# Reading a minibinder's interface with the exodeoxyribonuclease 7 small subunit

The binder covers a largely helical surface of the exodeoxyribonuclease 7 small subunit from Butyrivibrio, where aliphatic and aromatic side chains form a hydrophobic strip bordered by charged residues.

Target sequence: MTIEETFASLEDTISVLENKETTLEDAFKEYEKGIKLINEANNSLNDVKKKIQILQDENTFESVDEDEF

Starting minibinder, 82 residues: SPKEVLKINIKAVKDALKSVVKKAKKKGDPKLAEKVKKFAEEAEKAVPNFEKLVKDGVDEDKALKIAKIQARLAKALKDKID

Co-folded model of the target and the binder:
């Protein structure tokens, strides 16, 4: 799923949470779904970062950051 | 600055979720209290995750959008509980 698709899914999740007819139990379930989508979005951005680090390291560059692979 | 606005929003959400934890404990619902405590901990991660992505030179606009959406999710849940 692209990051743009993930953002669209998050907007749908927020709409459900903001719906007055959504029960509290369903709101917790939708929130958990939203947090999983947030984690997917964070991972998508981290995957770009990891690709940049890999390209730098292939030429025996030293990384000063902790291993995030 | 976007980072300072994010910190203020996350703090407000965290403080509101702590109030919900207290209400859940007063009602004798420890399962609800634990769920809300975990949600507050997840909301707190938005700031350090944003800072790390920006430090690493990742798309700052998308990183900020993620953090804003996470704060909006937490606010929507807090409003539902209220």

All structures here are models, and every verdict on binding is a prediction drawn from them rather than a measurement. Each variant carries one substitution in the binder and is compared with the template, the leading design at that point. The starting design is the first template.

## 1. Lys80Tyr

Problem: Binder Lys80, in helix 4, hydrogen-bonds to the backbone of target Asn19 and Thr22 and rests against Thr22 and Ala27. Does Lys80Tyr make this a better binder?

Solution: No, a worse one is predicted, and the template stays. The variant cannot be placed reliably on the target. A rigid ring probably cannot reach the loop's backbone as lysine's flexible, amine-tipped chain does.

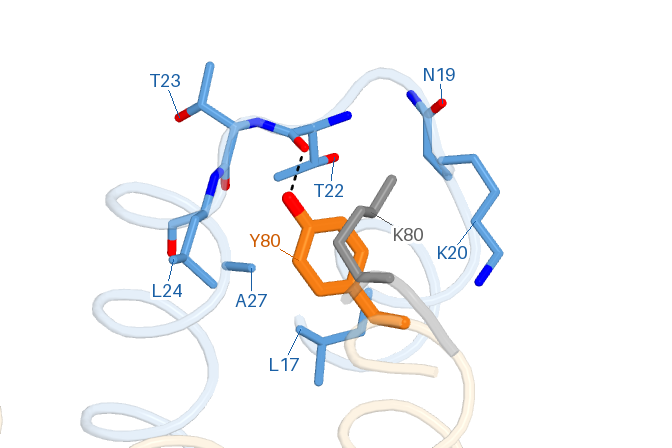
Lys80Tyr near target Asn19, Thr22 and Ala27, with the old side chain gray, the new one orange and target residues blue. The close-ups each come from a single predicted structure, whose polar contacts are dashed; only those that persist from model to model count as bonds in the text.

## 2. Leu32Asp

Problem: Binder Leu32, in helix 2, lies against target Phe28. Tighter or looser binding after Leu32Asp?

Solution: Neither, really, in the prediction, so the template is unchanged. Aspartate makes no lasting target contact, while binder Lys62 gains a salt bridge to target Glu4. The Phe28 contact may be dispensable in this arrangement, or the new bridge may offset its loss.

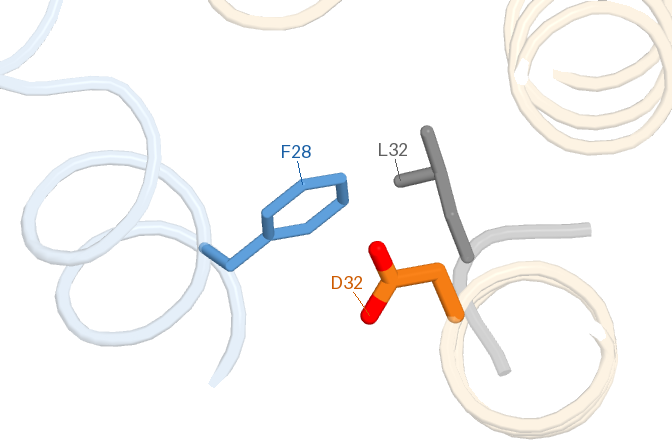
Leu32Asp with target Phe28.

## 3. Arg72Tyr

Problem: Binder Arg72, in helix 4, forms salt bridges with target Glu11 and Glu18 and leans on Ile14. Can you tell me whether Arg72Tyr improves or worsens binding?

Solution: It is predicted to worsen it and is set aside. No dependable binding arrangement emerges. Tyrosine removes the positive charge and also brings a broad ring, which may fit poorly beside Ile14 and the glutamates.

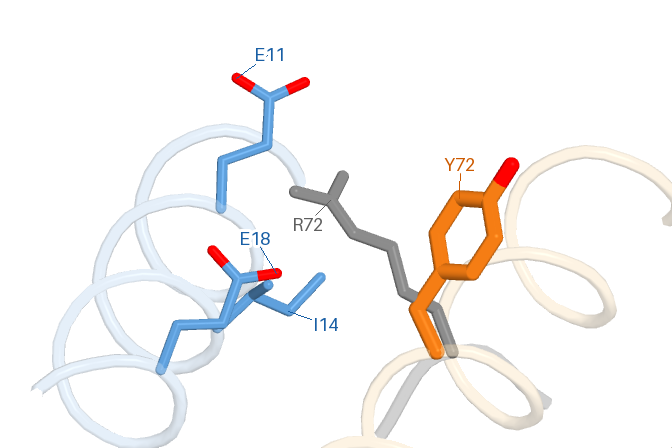
Arg72Tyr with target Glu11, Ile14 and Glu18.

## 4. Leu73Tyr

Problem: Binder Leu73, in helix 4, nestles among target Ile14, Tyr31, Gly34 and Ile38. Does Leu73Tyr confer improved recognition of the target?

Solution: No, predicted recognition worsens sharply, and leucine stays. The model finds no convincing placement. Having no side chain, Gly34 probably leaves a hollow that suits leucine, whereas tyrosine brings extra bulk and a hydroxyl into greasy surroundings.

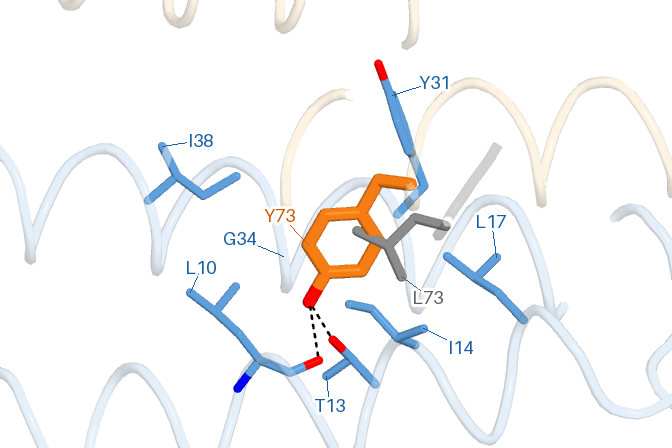
Leu73Tyr with target Ile14, Tyr31, Gly34 and Ile38.

## 5. Asp56Gly

Problem: Binder Asp56, in helix 3, lies against target Lys49 and forms a salt bridge with it. Does Asp56Gly make this a better binder?

Solution: No, it is computed to be a worse one and is dropped. How the variant sits on the target is uncertain. Glycine offers Lys49 no side chain and tends to loosen helices, and either effect could contribute.

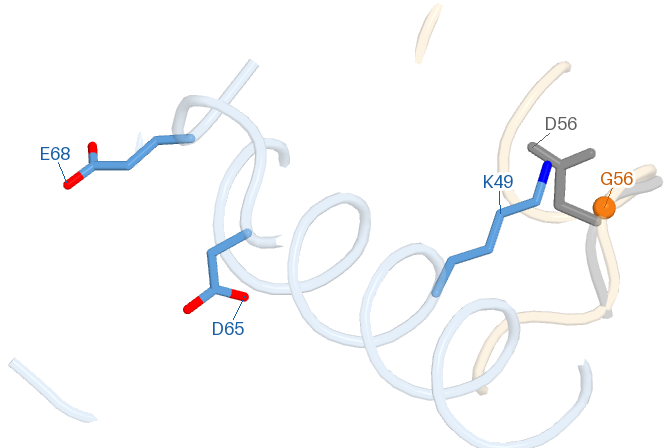
Asp56Gly with target Lys49.

## 6. Leu73Phe

Problem: Binder Leu73 occupies the space between target Ile14, Tyr31, Gly34 and Ile38. Tighter or looser binding after Leu73Phe?

Solution: Looser, by prediction, so the template stands. Again there is no trustworthy model of the complex. The setback is smaller than with tyrosine, but phenylalanine has no hydroxyl, which suggests that the ring itself is a poor fit.

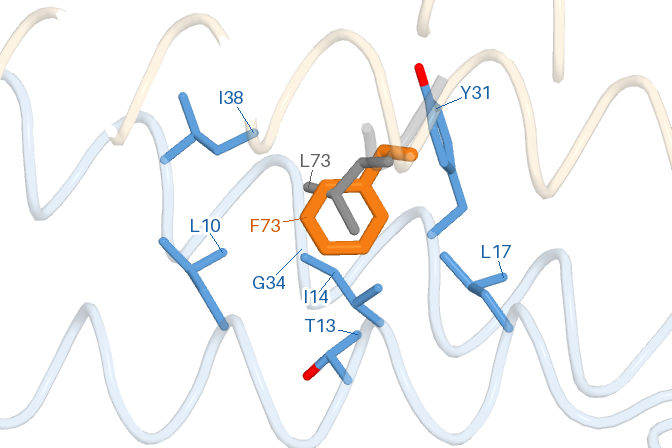
Leu73Phe with target Ile14, Tyr31, Gly34 and Ile38.

## 7. Ile81Ala

Problem: Binder Ile81, at the end of helix 4, touches target Phe28. Can you tell me whether Ile81Ala improves or worsens binding?

Solution: It improves predicted binding, and this variant becomes the template. Alanine only grazes target Leu24, but the binder settles differently. Its Val20 and Lys23 now meet Leu24, while its Leu32 and Leu77 leave Phe28. Binder Asp29 also approaches target Glu25, a like charge. Trimming the branched side chain may allow a better overall seating that outweighs these costs.

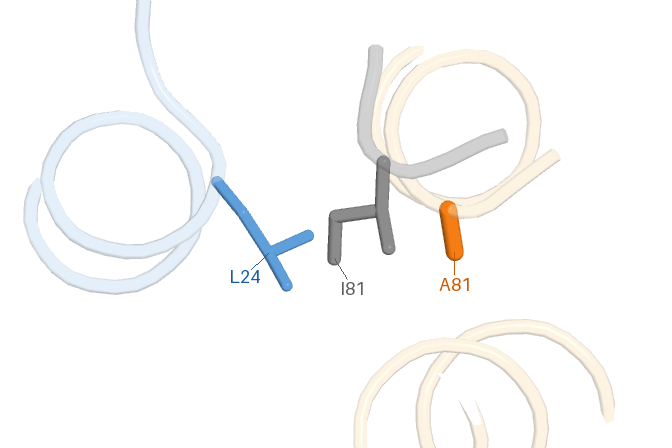
Ile81Ala with target Leu24, the old binder laid onto the new pose.

## 8. Leu77Gln

Problem: In the new template, binder Leu77 of helix 4 contacts target Ala27 and Tyr31. Does Leu77Gln confer improved recognition?

Solution: No, recognition is predicted to become far worse, and leucine is kept. Glutamine touches target Leu17 and Tyr31, and the binder moves. Its Val20 loses target Leu24 and its Leu73 loses target Ile38. A salt bridge from binder Lys62 to target Glu4 and the separation of binder Asp29 from target Glu25 do not compensate. Burying a polar amide in this hydrophobic patch is the likely cost.

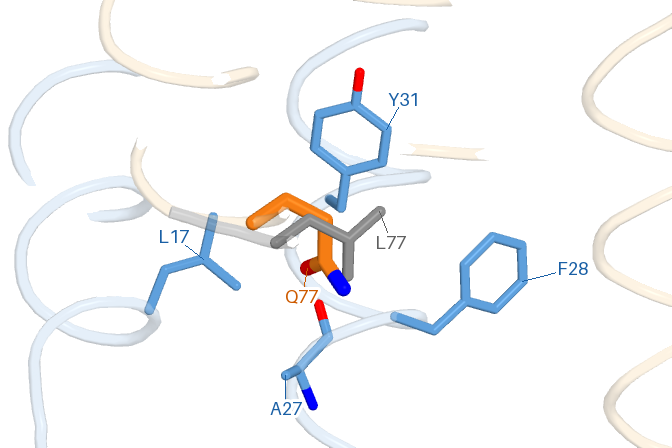
Leu77Gln with target Leu17, Ala27, Phe28 and Tyr31.

## 9. Lys25Arg

Problem: Binder Lys25, in helix 1, has no persistent contact with the target. Does Lys25Arg make this a better binder?

Solution: No, it's no different in the prediction, and the template stays. Arginine does not engage the target either. Exchanging one positive side chain for another outside the interface probably changes little that the target encounters.

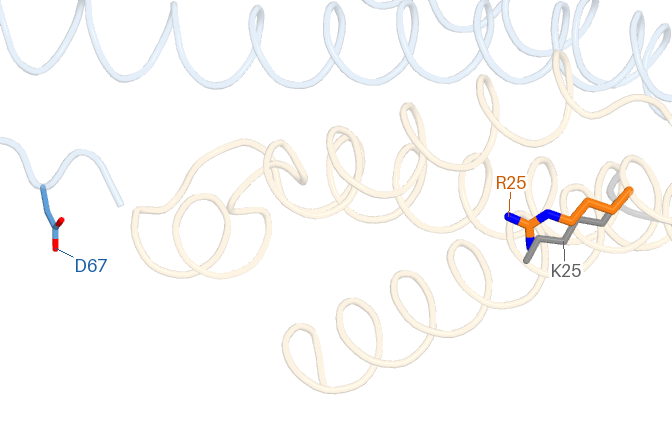
Lys25Arg with target Asp67.

## 10. Leu32Glu

Problem: In this template, binder Leu32 sits against target Leu24 and Glu25. Tighter or looser binding after Leu32Glu?

Solution: Much looser, the model predicts, so the substitution is not kept. Glutamate merely brushes target Phe28 as the binder repositions. Binder Val20 leaves target Leu24 and binder Asp29 leaves target Glu25, while binder Lys62 and Leu77 pick up target Phe7 and Phe28, respectively.

Aspartate was tolerated in the starting design, where position 32 faced Phe28. Now that it faces Glu25, an acid may be repelled, although both side chain and template differ between these variants.

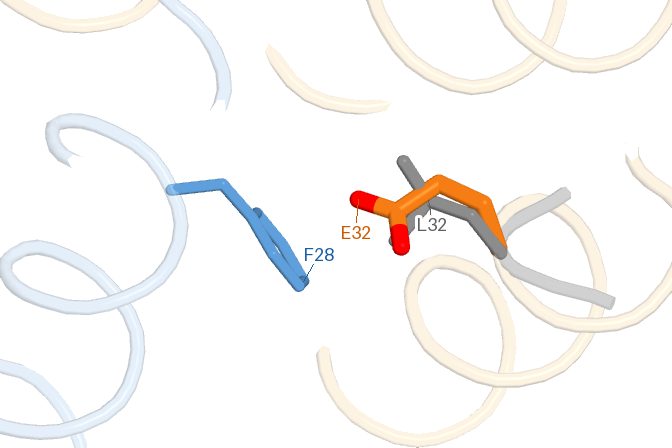
Leu32Glu with target Phe28, the old binder laid onto the new pose.

## 11. Asp56Asn

Problem: Binder Asp56 holds no steady contact with the target in the current template. Can you tell me whether Asp56Asn improves or worsens binding?

Solution: Neither; it looks neutral in the model, and aspartate remains. Asparagine rests against target Lys49. With no salt bridge to lose here, a similarly sized polar side chain seems sufficient. The earlier glycine, by contrast, removed the side chain altogether from a template that had the bridge.

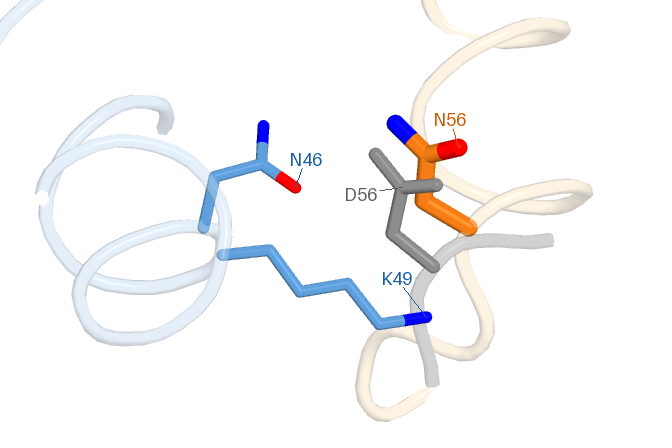
Asp56Asn with target Asn46 and Lys49.

## 12. Leu73Trp

Problem: Binder Leu73 still lies among target Ile14, Tyr31, Gly34 and Ile38. Does Leu73Trp confer improved recognition?

Solution: No, computed recognition worsens greatly, and the template holds. The variant has no well-defined position on the target. Tryptophan is the largest aromatic side chain, and the result supports the inference that this site cannot accommodate a ring.

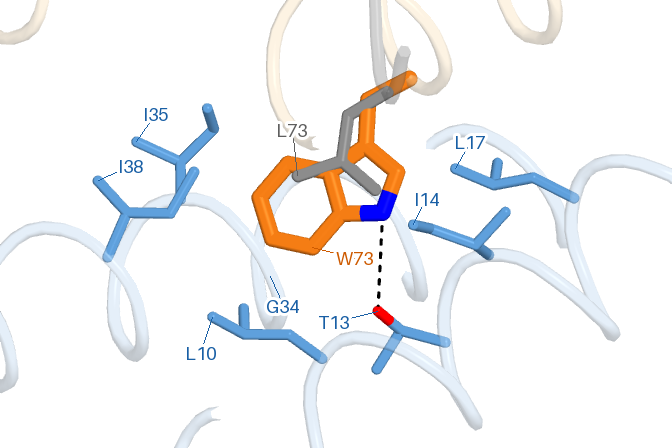
Leu73Trp with target Ile14, Leu17, Gly34 and Ile38.

## 13. Lys37Met

Problem: Binder Lys37, in helix 2, makes no consistent target contact. Does Lys37Met make this a better binder?

Solution: No, it is predicted to be about the same and is not carried forward. The binder's position changes, but methionine finds no lasting partner. Added hydrophobicity presumably achieves little without a surface to cover.

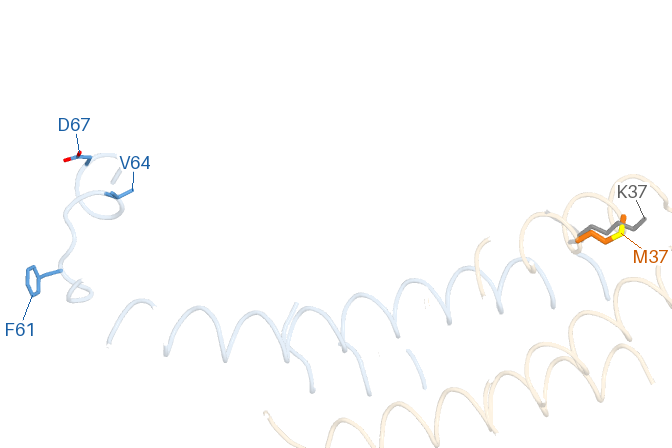
Lys37Met with target Phe61, Val64 and Asp67.

## 14. Arg72Gln

Problem: Binder Arg72 now pairs with target Glu11 and lies along Ile14. Tighter or looser binding after Arg72Gln?

Solution: Neither, really, according to the model, so arginine stays. The binder adjusts, and glutamine keeps the Ile14 contact without the salt bridge. Charge appears optional in this template. A slender, flexible side chain may matter more, which would also account for tyrosine's earlier result.

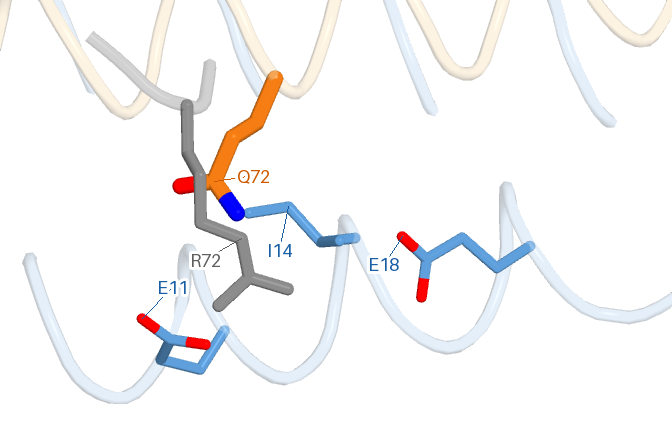
Arg72Gln with target Glu11, Ile14 and Glu18.

## 15. Ala74Pro

Problem: Binder Ala74, within helix 4, only just reaches target Tyr31. Can you tell me whether Ala74Pro improves or worsens binding?

Solution: It worsens predicted binding, and alanine is retained. Proline makes fuller contact with Tyr31, so the contacts alone do not explain the decline. Proline lacks the backbone hydrogen needed for helical hydrogen bonding and may distort the helix that carries much of the interface.

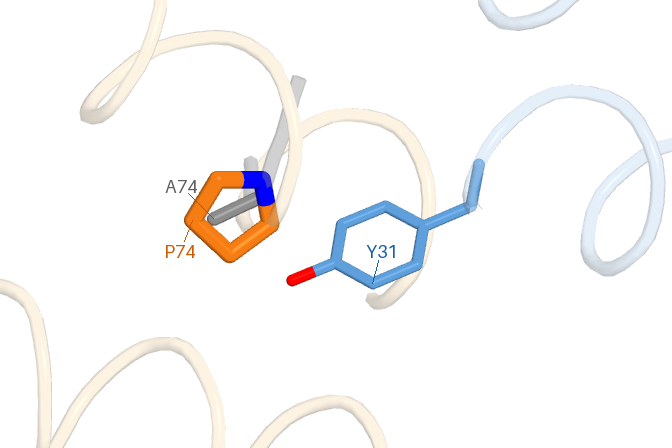
Ala74Pro with target Tyr31.

## 16. Leu53Ala

Problem: Binder Leu53, in helix 3, touches target Asn42 and Asn46. Does Leu53Ala confer improved recognition?

Solution: No; predicted recognition is essentially unaffected, and the template is unchanged. Alanine scarcely reaches Asn46. As the binder resettles, its Val58 loses target Leu45 and its Lys80 no longer rests against target Thr22. Leucine lying on polar side chains probably contributes little.

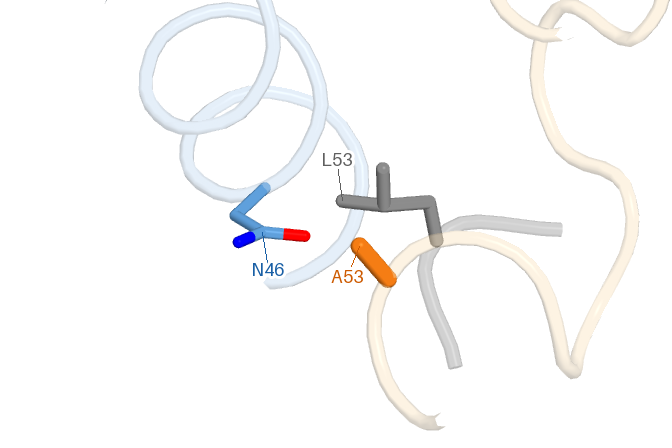
Leu53Ala with target Asn46, the old binder laid onto the new pose.

## 17. Ile66Leu

Problem: Binder Ile66, in helix 4, contacts target Phe7, Ala41 and Leu45. Does Ile66Leu make this a better binder?

Solution: Yes, a far better one is predicted, and it becomes the template. Leucine keeps Phe7 and Ala41 and exchanges Leu45 for Ile38 and Asn42. The binder reseats, bringing its Leu32 onto target Phe28 and its Ala43 onto target Tyr31 and Ile35. Meanwhile, binder Leu53 loses target Asn46 and binder Leu73 loses target Ile38.

The side chains are the same size, but leucine branches farther from the backbone and favors helices more. That shape probably lets the hydrophobic faces mesh better.

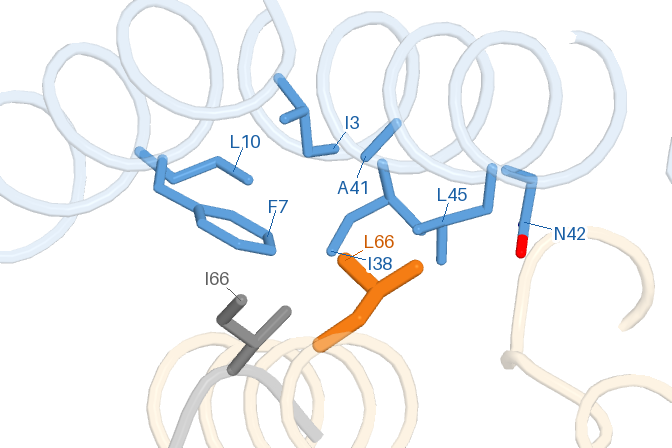
Ile66Leu with target Phe7, Ile38, Ala41, Asn42 and Leu45.

## 18. Leu73Met

Problem: Binder Leu73 now contacts target Ile14, Leu17, Tyr31 and Gly34. Tighter or looser binding after Leu73Met?

Solution: Far looser in the prediction, so leucine stays. Methionine gives up Ile14 and reaches Ile35 and Ile38, and binder Arg72 gains a salt bridge to target Glu18. However, binder Leu32 loses target Phe28, and binder Ala43 loses target Tyr31 and Ile35. Since an unbranched chain fares poorly as well as the rings, the site appears to need leucine's compact, forked shape.

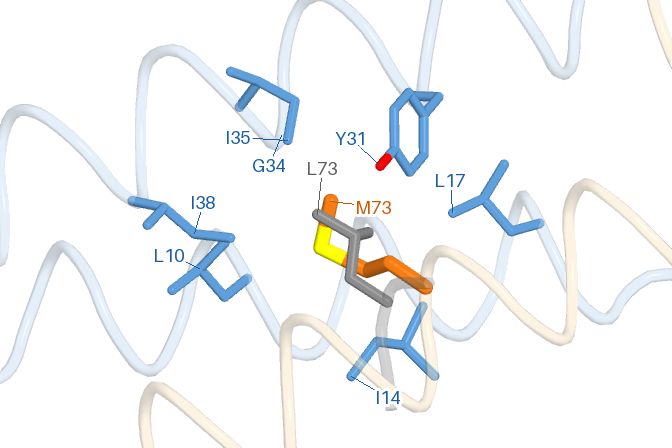
Leu73Met with target Ile14, Leu17, Tyr31, Gly34, Ile35 and Ile38.

## The resulting design

The best design overall is variant 17, which carries Ile81Ala and Ile66Leu. It is predicted to bind far better than the starting design, with a confidently modeled interface.

Final sequence: SPKEVLKINIKAVKDALKSVVKKAKKKGDPKLAEKVKKFAEEAEKAVPNFEKLVKDGVDEDKALKLAKIQARLAKALKDKAD

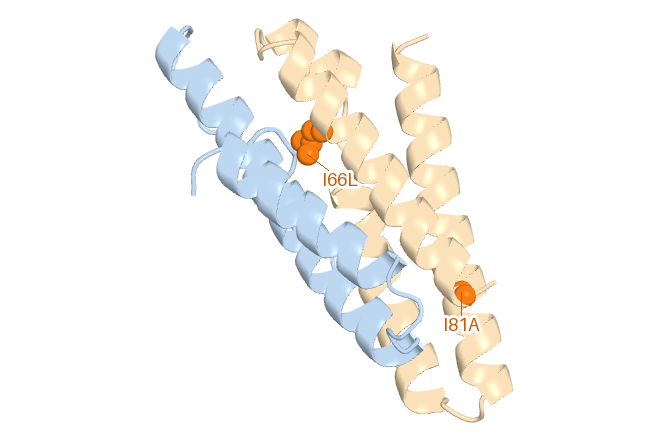
The whole final complex, with the target pale blue, the binder pale orange and side chains that differ from the start as orange spheres.

## What this target wants

The predictions favor a hydrophobic face on binder helix 4, chosen for shape. Leucine suits position 66, against target Phe7 and Ile38; position 73, over target Gly34; and position 77, against target Ala27 and Tyr31. Near the helix's end, they favor Lys80, which hydrogen-bonds to the backbone of target Leu17, Asn19 and Thr22, followed by a small alanine at 81.

Helix 2 supports this face in the model, with binder Leu32, Val36 and Phe39 around target Phe28, though only Leu32 among them is varied. There is more latitude at binder positions 25, 37 and 53, and the neutral amides Asn56 and Gln72 are tolerated.

On the binder, the predictions argue against rings at 72, 73 and 80, methionine at 73, glutamine at 77, proline at 74, glycine at 56, and glutamate at 32 when it faces target Glu25. Overall, they favor well-fitted aliphatic side chains on intact helices over added bulk or extra salt bridges.